# Designing a minibinder for a colicin D immunity protein domain

A tyrosine sits on a helix of this target, offering both an aromatic ring to pack against and a hydroxyl for hydrogen bonding. The target is a colicin D immunity protein domain-containing protein from Bacteroidota, and the binder is an 82-residue helical miniprotein.

Target sequence: MVSNNIMLLDKIHLQKYIYLLGLFVSNQIDISSFEDLFLKIRREDNYWLSGLFNNKIGKVLDSLFLDVDEYTPDCLFDPNNKFTINETELKKRASESLNTLKKII

Starting binder: QISKSDIIKALIASVKKRIKATGDPEFDIRAIILMAVFAEELRDGDEGEEEIYERTEEKLEELDEELDKYRKRKRRRRREED

A model of the two together, with the target as the first chain:
Amino acid sequence: MVSNNIMLLDKIHLQKYIYLLGLFVSNQIDISSFEDLFLKIRREDNYWLSGLFNNKIGKVLDSLFLDVDEYTPDCLFDPNNKFTINETELKKRASESLNTLKKII
Amino acid sequence: QISKSDIIKALIASVKKRIKATGDPEFDIRAIILMAVFAEELRDGDEGEEEIYERTEEKLEELDEELDKYRKRKRRRRREED
Repeated sequence: MVSNNIMLLDKIHLQKYIYLLGLFVSNQIDISSFEDLFLKIRREDNYWLSGLFNNKIGKVLDSLFLDVDEYTPDCLFDPNNKFTINETELKKRASESLNTLKKII
Repeated sequence: QISKSDIIKALIASVKKRIKATGDPEFDIRAIILMAVFAEELRDGDEGEEEIYERTEEKLEELDEELDKYRKRKRRRRREED
């Protein structure tokens, strides 16, 4: 059993990601805007970068970050890598992340 | 008896009710980030429950004022376009 309980501050610091994911999954913002805002928010997020999210939440967010990074055009530089993510797959993974985070909180 | 945790939970609920899609996701995200920073300050601070309650009410009033200003500007802009 994971010994970490969901802290109140975890829920508070998740709200911006839940909101942003909701906009993307519901097509209220396009993928370029989602990518830009997500990376900007993460870059400024000392709570995430200092490892303060509980382990379960942190794993979801870290996986989402890697998915966003794999989507970028610069991720296509390696022609031998067949596992780059297109927009449809990113939307699917974003939706799955959103559902998981909502169940956690 | 009201705990610090209970006050912070009330803050989350109040911000969630106040944050609606304004048509400007950067504004909404900024409001959420400011709330999160304020909640961290409350948790890390040395203040008593009464002071935390007062500061929380003041912060929510400030958010309400900013949201009202934003809504008035948006309504005026839309009317001028018609």

Every structure here is computed, and every effect on binding comes from a calculation rather than an experiment. Each mutant changes the binder and is compared with the reference, the best design so far, which at first is the starting sequence.

## Mutant 1

Problem: What do I12N in helix 1 and I29V in helix 2 do?

Solution: Predicted binding is greatly reduced. In the reference, binder Ile12 packs against the target's own Ile12, while binder Ile29 meets target Tyr19, Leu20 and Ile41. The mutant cannot be placed reliably. A polar asparagine and a shorter valine may both weaken the hydrophobic packing.

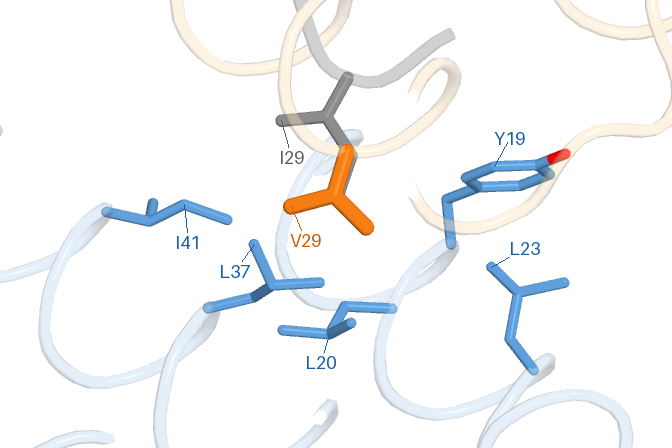
I29V near target Tyr19, Leu20 and Ile41, with the old side chain gray, the new one orange and target residues blue. These views use one predicted model apiece and draw its polar contacts as dashes; only those that persist from model to model count as bonds in the text.

## Mutant 2

Problem: How do K16E in helix 1 and E40Q in helix 2 fare?

Solution: The mutant scores far below the reference. Binder Lys16 originally grazes target Gln15, and binder Glu40 hydrogen-bonds to target His13. The new binding mode is uncertain, so either the charge reversal or the loss of the carboxylate could be responsible.

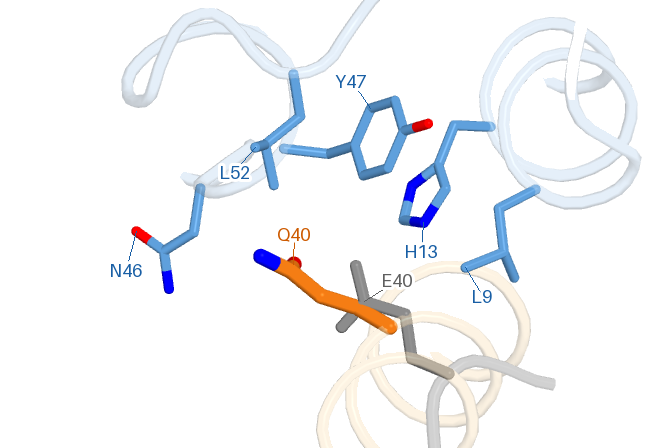
E40Q with target Leu9, His13 and Tyr47.

## Mutant 3

Problem: What happens with I29H and R43I, both in helix 2?

Solution: Predicted affinity is much lower. Binder Arg43 normally lies against target Leu9, but the mutant's contacts are unresolved. Histidine's polar ring plausibly fits poorly beside target Leu20 and Ile41, though R43I may contribute too.

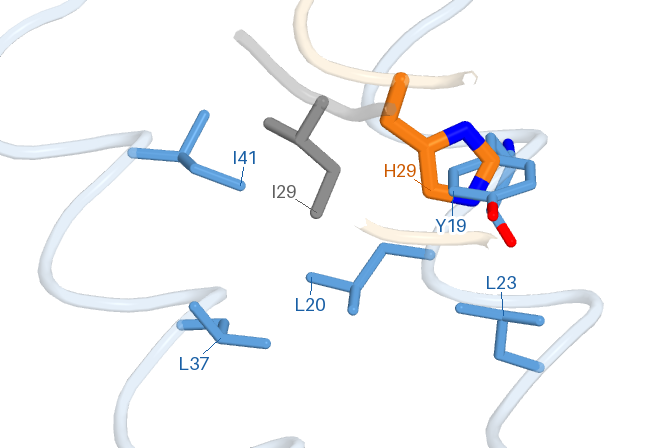
I29H laid onto the reference pose, near target Tyr19, Leu20 and Ile41.

## Mutant 4

Problem: What does I29V do alongside A39S?

Solution: This is a poorer predicted binder. Binder Ala39 rests on target Ile12 in the reference, and serine would bring a hydroxyl to that greasy spot. No dependable pose emerges. Both mutants carrying Val29 lose ground, hinting that it is too small, although neither isolates it.

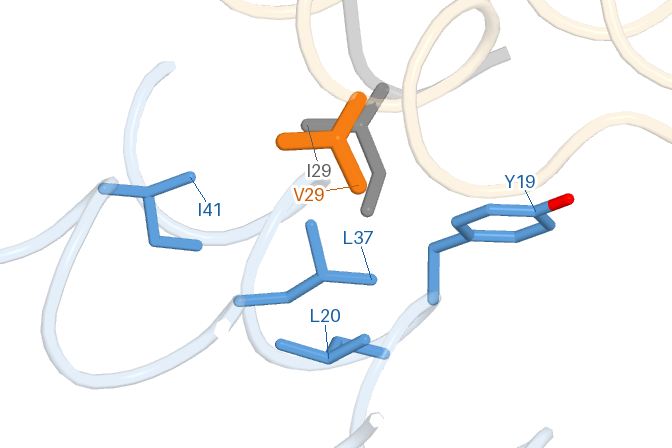
I29V with target Tyr19, Leu20, Leu37 and Ile41.

## Mutant 5

Problem: What comes of K9I, I12L and E26L?

Solution: Predicted binding is reduced. The original binder residues touch target Leu8, Ile12 and Leu37, respectively, so hydrophobic replacements look reasonable. Yet the mutant's placement is uncertain, and contacts cannot explain the loss.

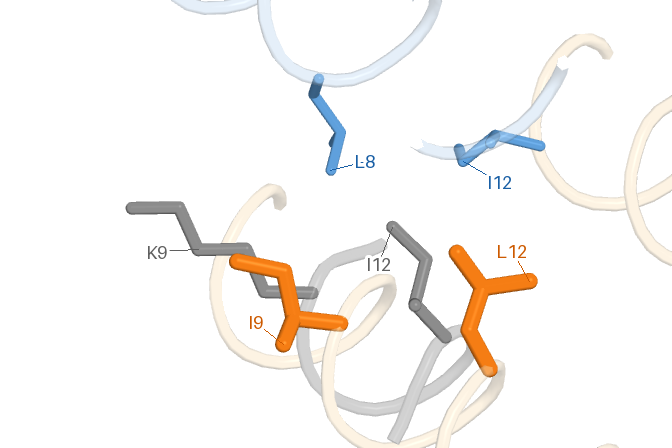
I12L and K9I near target Leu8 and Ile12.

## Mutant 6

Problem: How does helix 2 respond to E26K and I32E?

Solution: The pair scores far below the reference. Binder Glu26 leans on target Leu37, and binder Ile32 nestles among target Gln15, Lys16 and Tyr19. The mutant has no trustworthy pose. Burying a charge at position 32 is probably costly, even near a lysine.

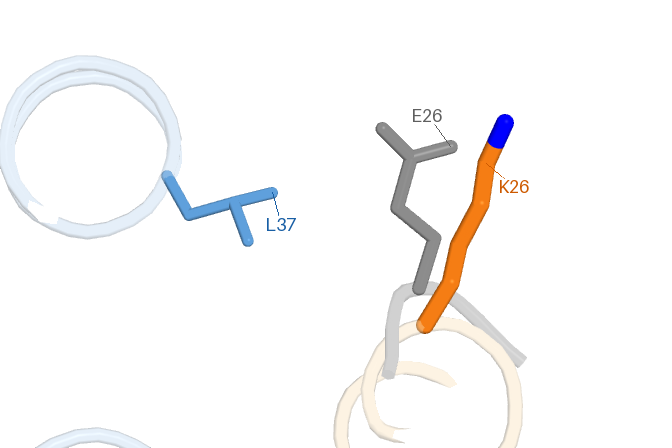
E26K laid onto the reference pose, beside target Leu37.

## Mutant 7

Problem: What is the effect of S5G, K9E and M35L?

Solution: Predicted binding is essentially unchanged. Binder position 9 trades packing on target Leu8 for a salt bridge with target Lys11. Gly5 and Leu35 only brush the target, much like their predecessors. The new charge pair brings no net gain in this combination, and the reference stays.

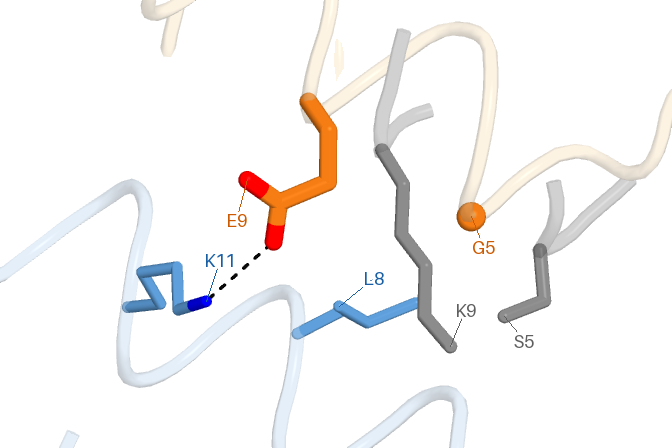
K9E and S5G with target Leu8 and Lys11.

## Mutant 8

Problem: What follows from S5D in helix 1 and D28N in helix 2?

Solution: Predicted affinity is much higher, and this becomes the reference. Binder Asp5 packs against target Leu8, which serine only skimmed. Binder Asn28 keeps the aspartate's hydrogen bond and packing with target Tyr19. A neutral amide may be cheaper to bury there, but such similar contacts leave the size of the gain unexplained, and either change could account for it.

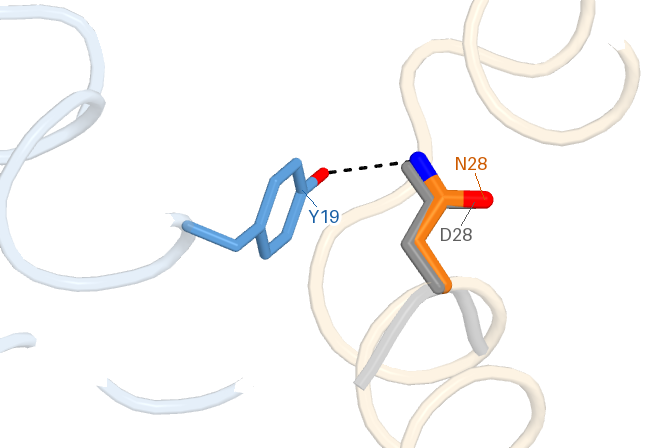
D28N beside target Tyr19.

## Mutant 9

Problem: What do I8L, K9D and I32L do together?

Solution: Predicted binding is improved, so all three carry forward. Binder Asp9 swaps packing on target Leu8 for a salt bridge to target Lys11. Binder Leu8 keeps target Leu8 but loses target Ile12, while binder Leu32 retains target Gln15, Lys16 and Tyr19. Binder Ala36 also gains contact with target His13 relative to mutant 8. Since mutant 7 made a similar salt bridge without benefit, subtler packing may matter too.

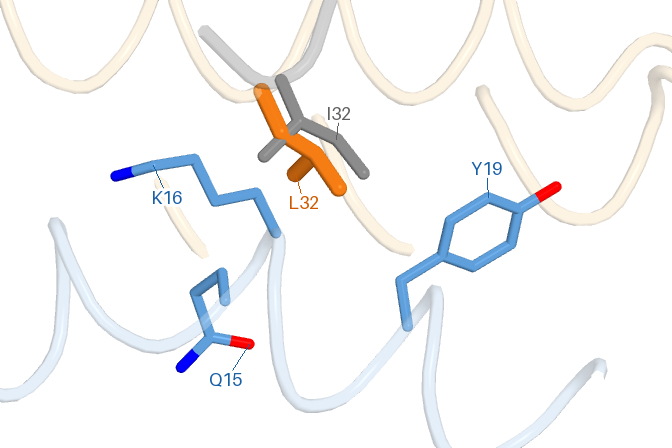
I32L among target Gln15, Lys16 and Tyr19.

## Mutant 10

Problem: How do I12M, I29L and I33Q compare?

Solution: They score about level with the reference and are not kept. Binder Ile29 now touches target Tyr19 and Ile41, and leucine extends this to Lys16, Leu20 and Leu37. Binder Met12 and Gln33 preserve their predecessors' contacts. Elsewhere, binder Met35 settles on target Ile12, but the Asp9 salt bridge disappears. Gains and losses may cancel.

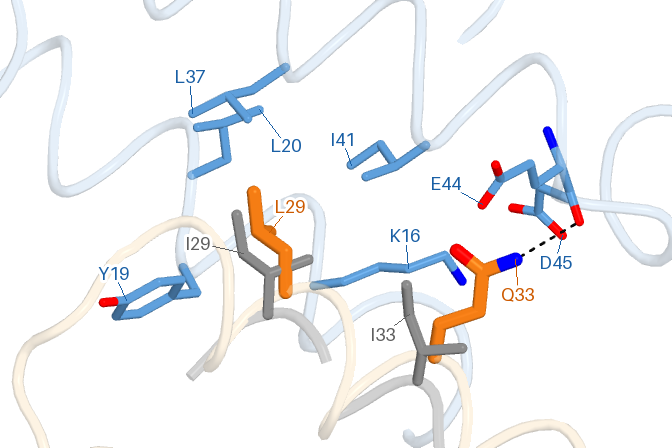
I29L and I33Q with target Lys16, Tyr19, Leu20, Leu37 and Ile41.

## Mutant 11

Problem: What happens with K16H and L32T?

Solution: The result is a much poorer predicted binder, with no clear binding mode. In the reference, binder Lys16 packs on and hydrogen-bonds to target Gln15. Histidine may lack the reach for this, while a small, polar threonine would cover less of target Tyr19 than Leu32 does.

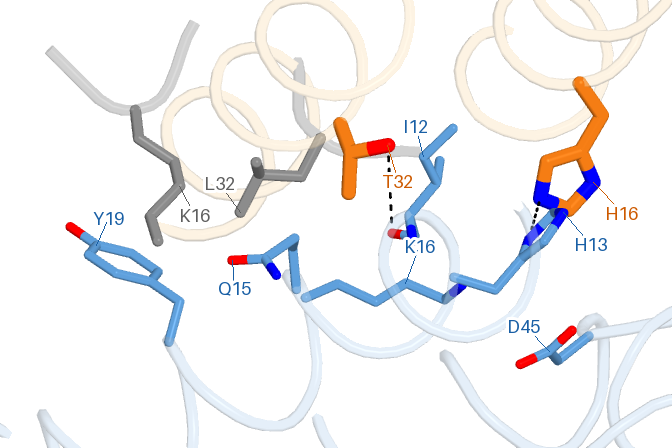
L32T and K16H near target Gln15, Lys16 and Tyr19.

## Mutant 12

Problem: What comes of E26R, L32N and R43I in helix 2?

Solution: Predicted affinity is far lower. Binder Glu26 now only skims target Leu37, whereas Leu32 and Arg43 pack against the target. The mutant cannot be positioned with confidence. Losing leucine's hydrophobic surface is a plausible cause, but R43I also appears in mutant 3's large drop.

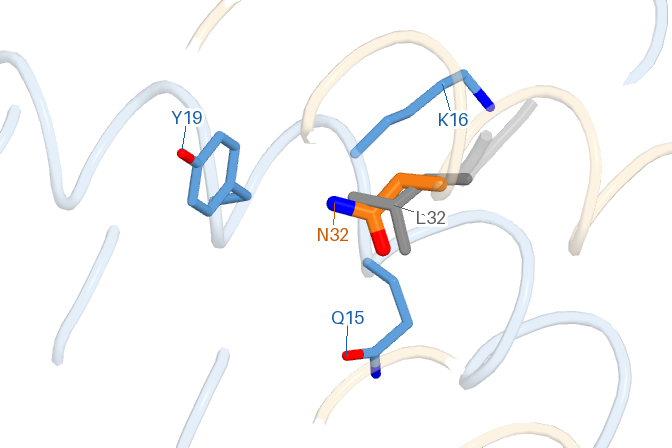
L32N with target Gln15, Lys16 and Tyr19.

## Mutant 13

Problem: How do L32R and A36R fare?

Solution: Predicted binding is sharply reduced, and the pose is unreliable. Binder Ala36 normally sits close against target Ile12 and His13. Two long, positive side chains could crowd this stretch and repel target Lys16.

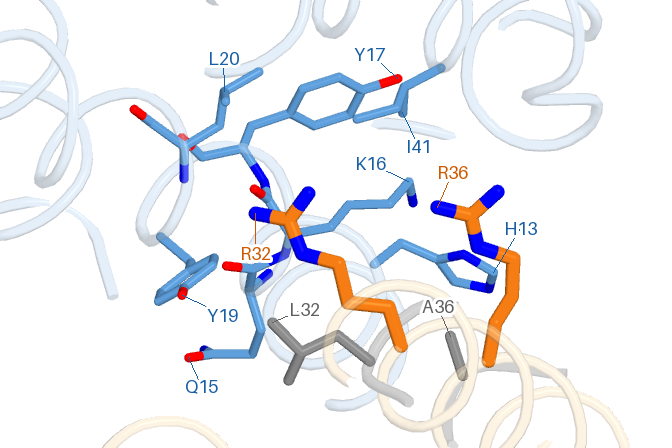
L32R and A36R laid onto the reference pose, near target His13, Gln15, Lys16 and Tyr19.

## Mutant 14

Problem: What is the effect of K16R and P25G?

Solution: This mutant scores far below the reference. Binder Pro25 packs on target Leu23, and glycine would remove that ring and loosen the backbone. Arginine keeps the charge of binder Lys16 but may meet target Gln15 differently. With the placement in doubt, neither explanation can be confirmed.

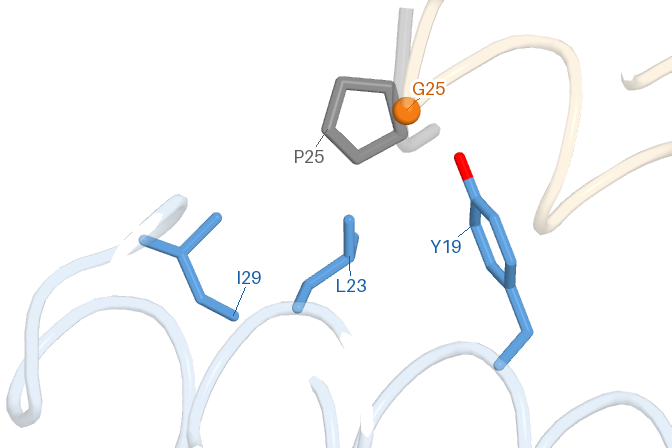
P25G near target Tyr19, Leu23 and Ile29.

## Mutant 15

Problem: What do I29L in helix 2 and L67V in helix 3 do?

Solution: The mutant is a better predicted binder and becomes the reference. As in mutant 10, binder Leu29 adds target Lys16, Leu20 and Leu37 to its contacts with Tyr19 and Ile41. This time the Asp9 salt bridge survives. Binder position 67 has no lasting target contact before or after, so fuller packing by Leu29 is the likelier cause, though an indirect effect of Val67 remains possible.

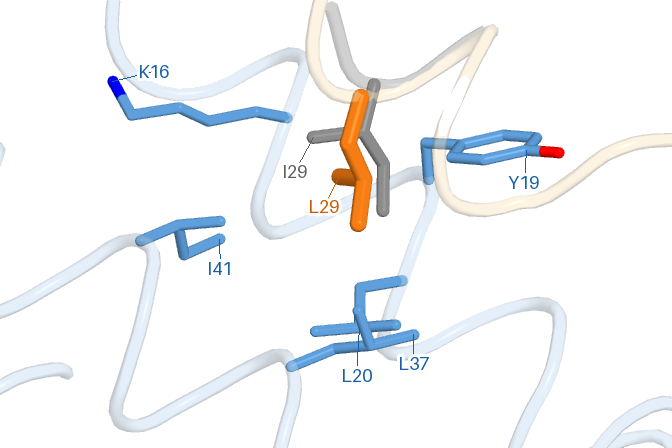
I29L among target Lys16, Tyr19, Leu20, Leu37 and Ile41.

## Mutant 16

Problem: What follows from D9S and P25V?

Solution: Predicted affinity is lower. Binder Ser9 gives up the salt bridge to target Lys11 and merely brushes target Leu8, while binder Val25 still packs on target Leu23. The missing charge pair is the visible loss, but proline's rigidity may count as well.

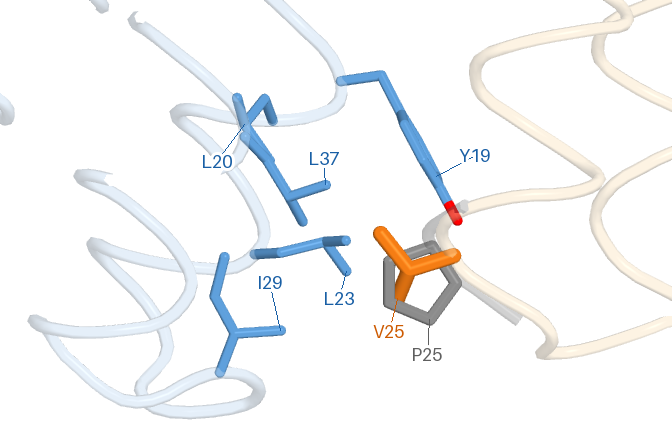
P25V with target Tyr19, Leu23 and Leu37.

## What this target wants

The best design is mutant 15, which carries S5D, I8L, K9D, D28N, I29L, I32L and L67V. It scores far above the starting binder, and its interface is modelled with confidence.

Final binder: QISKDDILDALIASVKKRIKATGDPEFNLRALILMAVFAEELRDGDEGEEEIYERTEEKLEELDEEVDKYRKRKRRRRREED

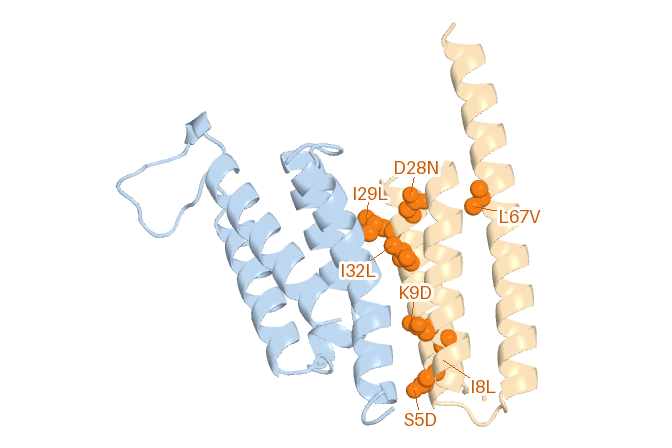
The final complex, with the target pale blue, the binder pale orange and side chains that differ from the start as orange spheres.

The predictions favor a hydrophobic center on binder helix 2. Leu29 reaches into the patch formed by target Tyr19, Leu20, Leu37 and Ile41, and Leu32 lies against target Gln15, Lys16 and Tyr19. Beside them, binder Asn28 offers Tyr19 a neutral hydrogen-bonding partner.

Toward the other end, the favored design covers target Leu8 and Ile12 with binder Asp5, Leu8 and Ile12, plus small alanines at 36 and 39. Binder Asp9 pairs with target Lys11, binder Lys16 with target Gln15, and binder Glu40 with target His13. At the edges, binder Pro25 rests on target Leu23 and binder Arg43 on target Leu9.

The predictions argue most consistently against polar or charged side chains at binder position 32. They also discourage valine or histidine at 29, bulk at 36, and replacing Lys16, Pro25, Glu26 or Arg43. Every mutant combines changes, so each single-position preference remains an inference.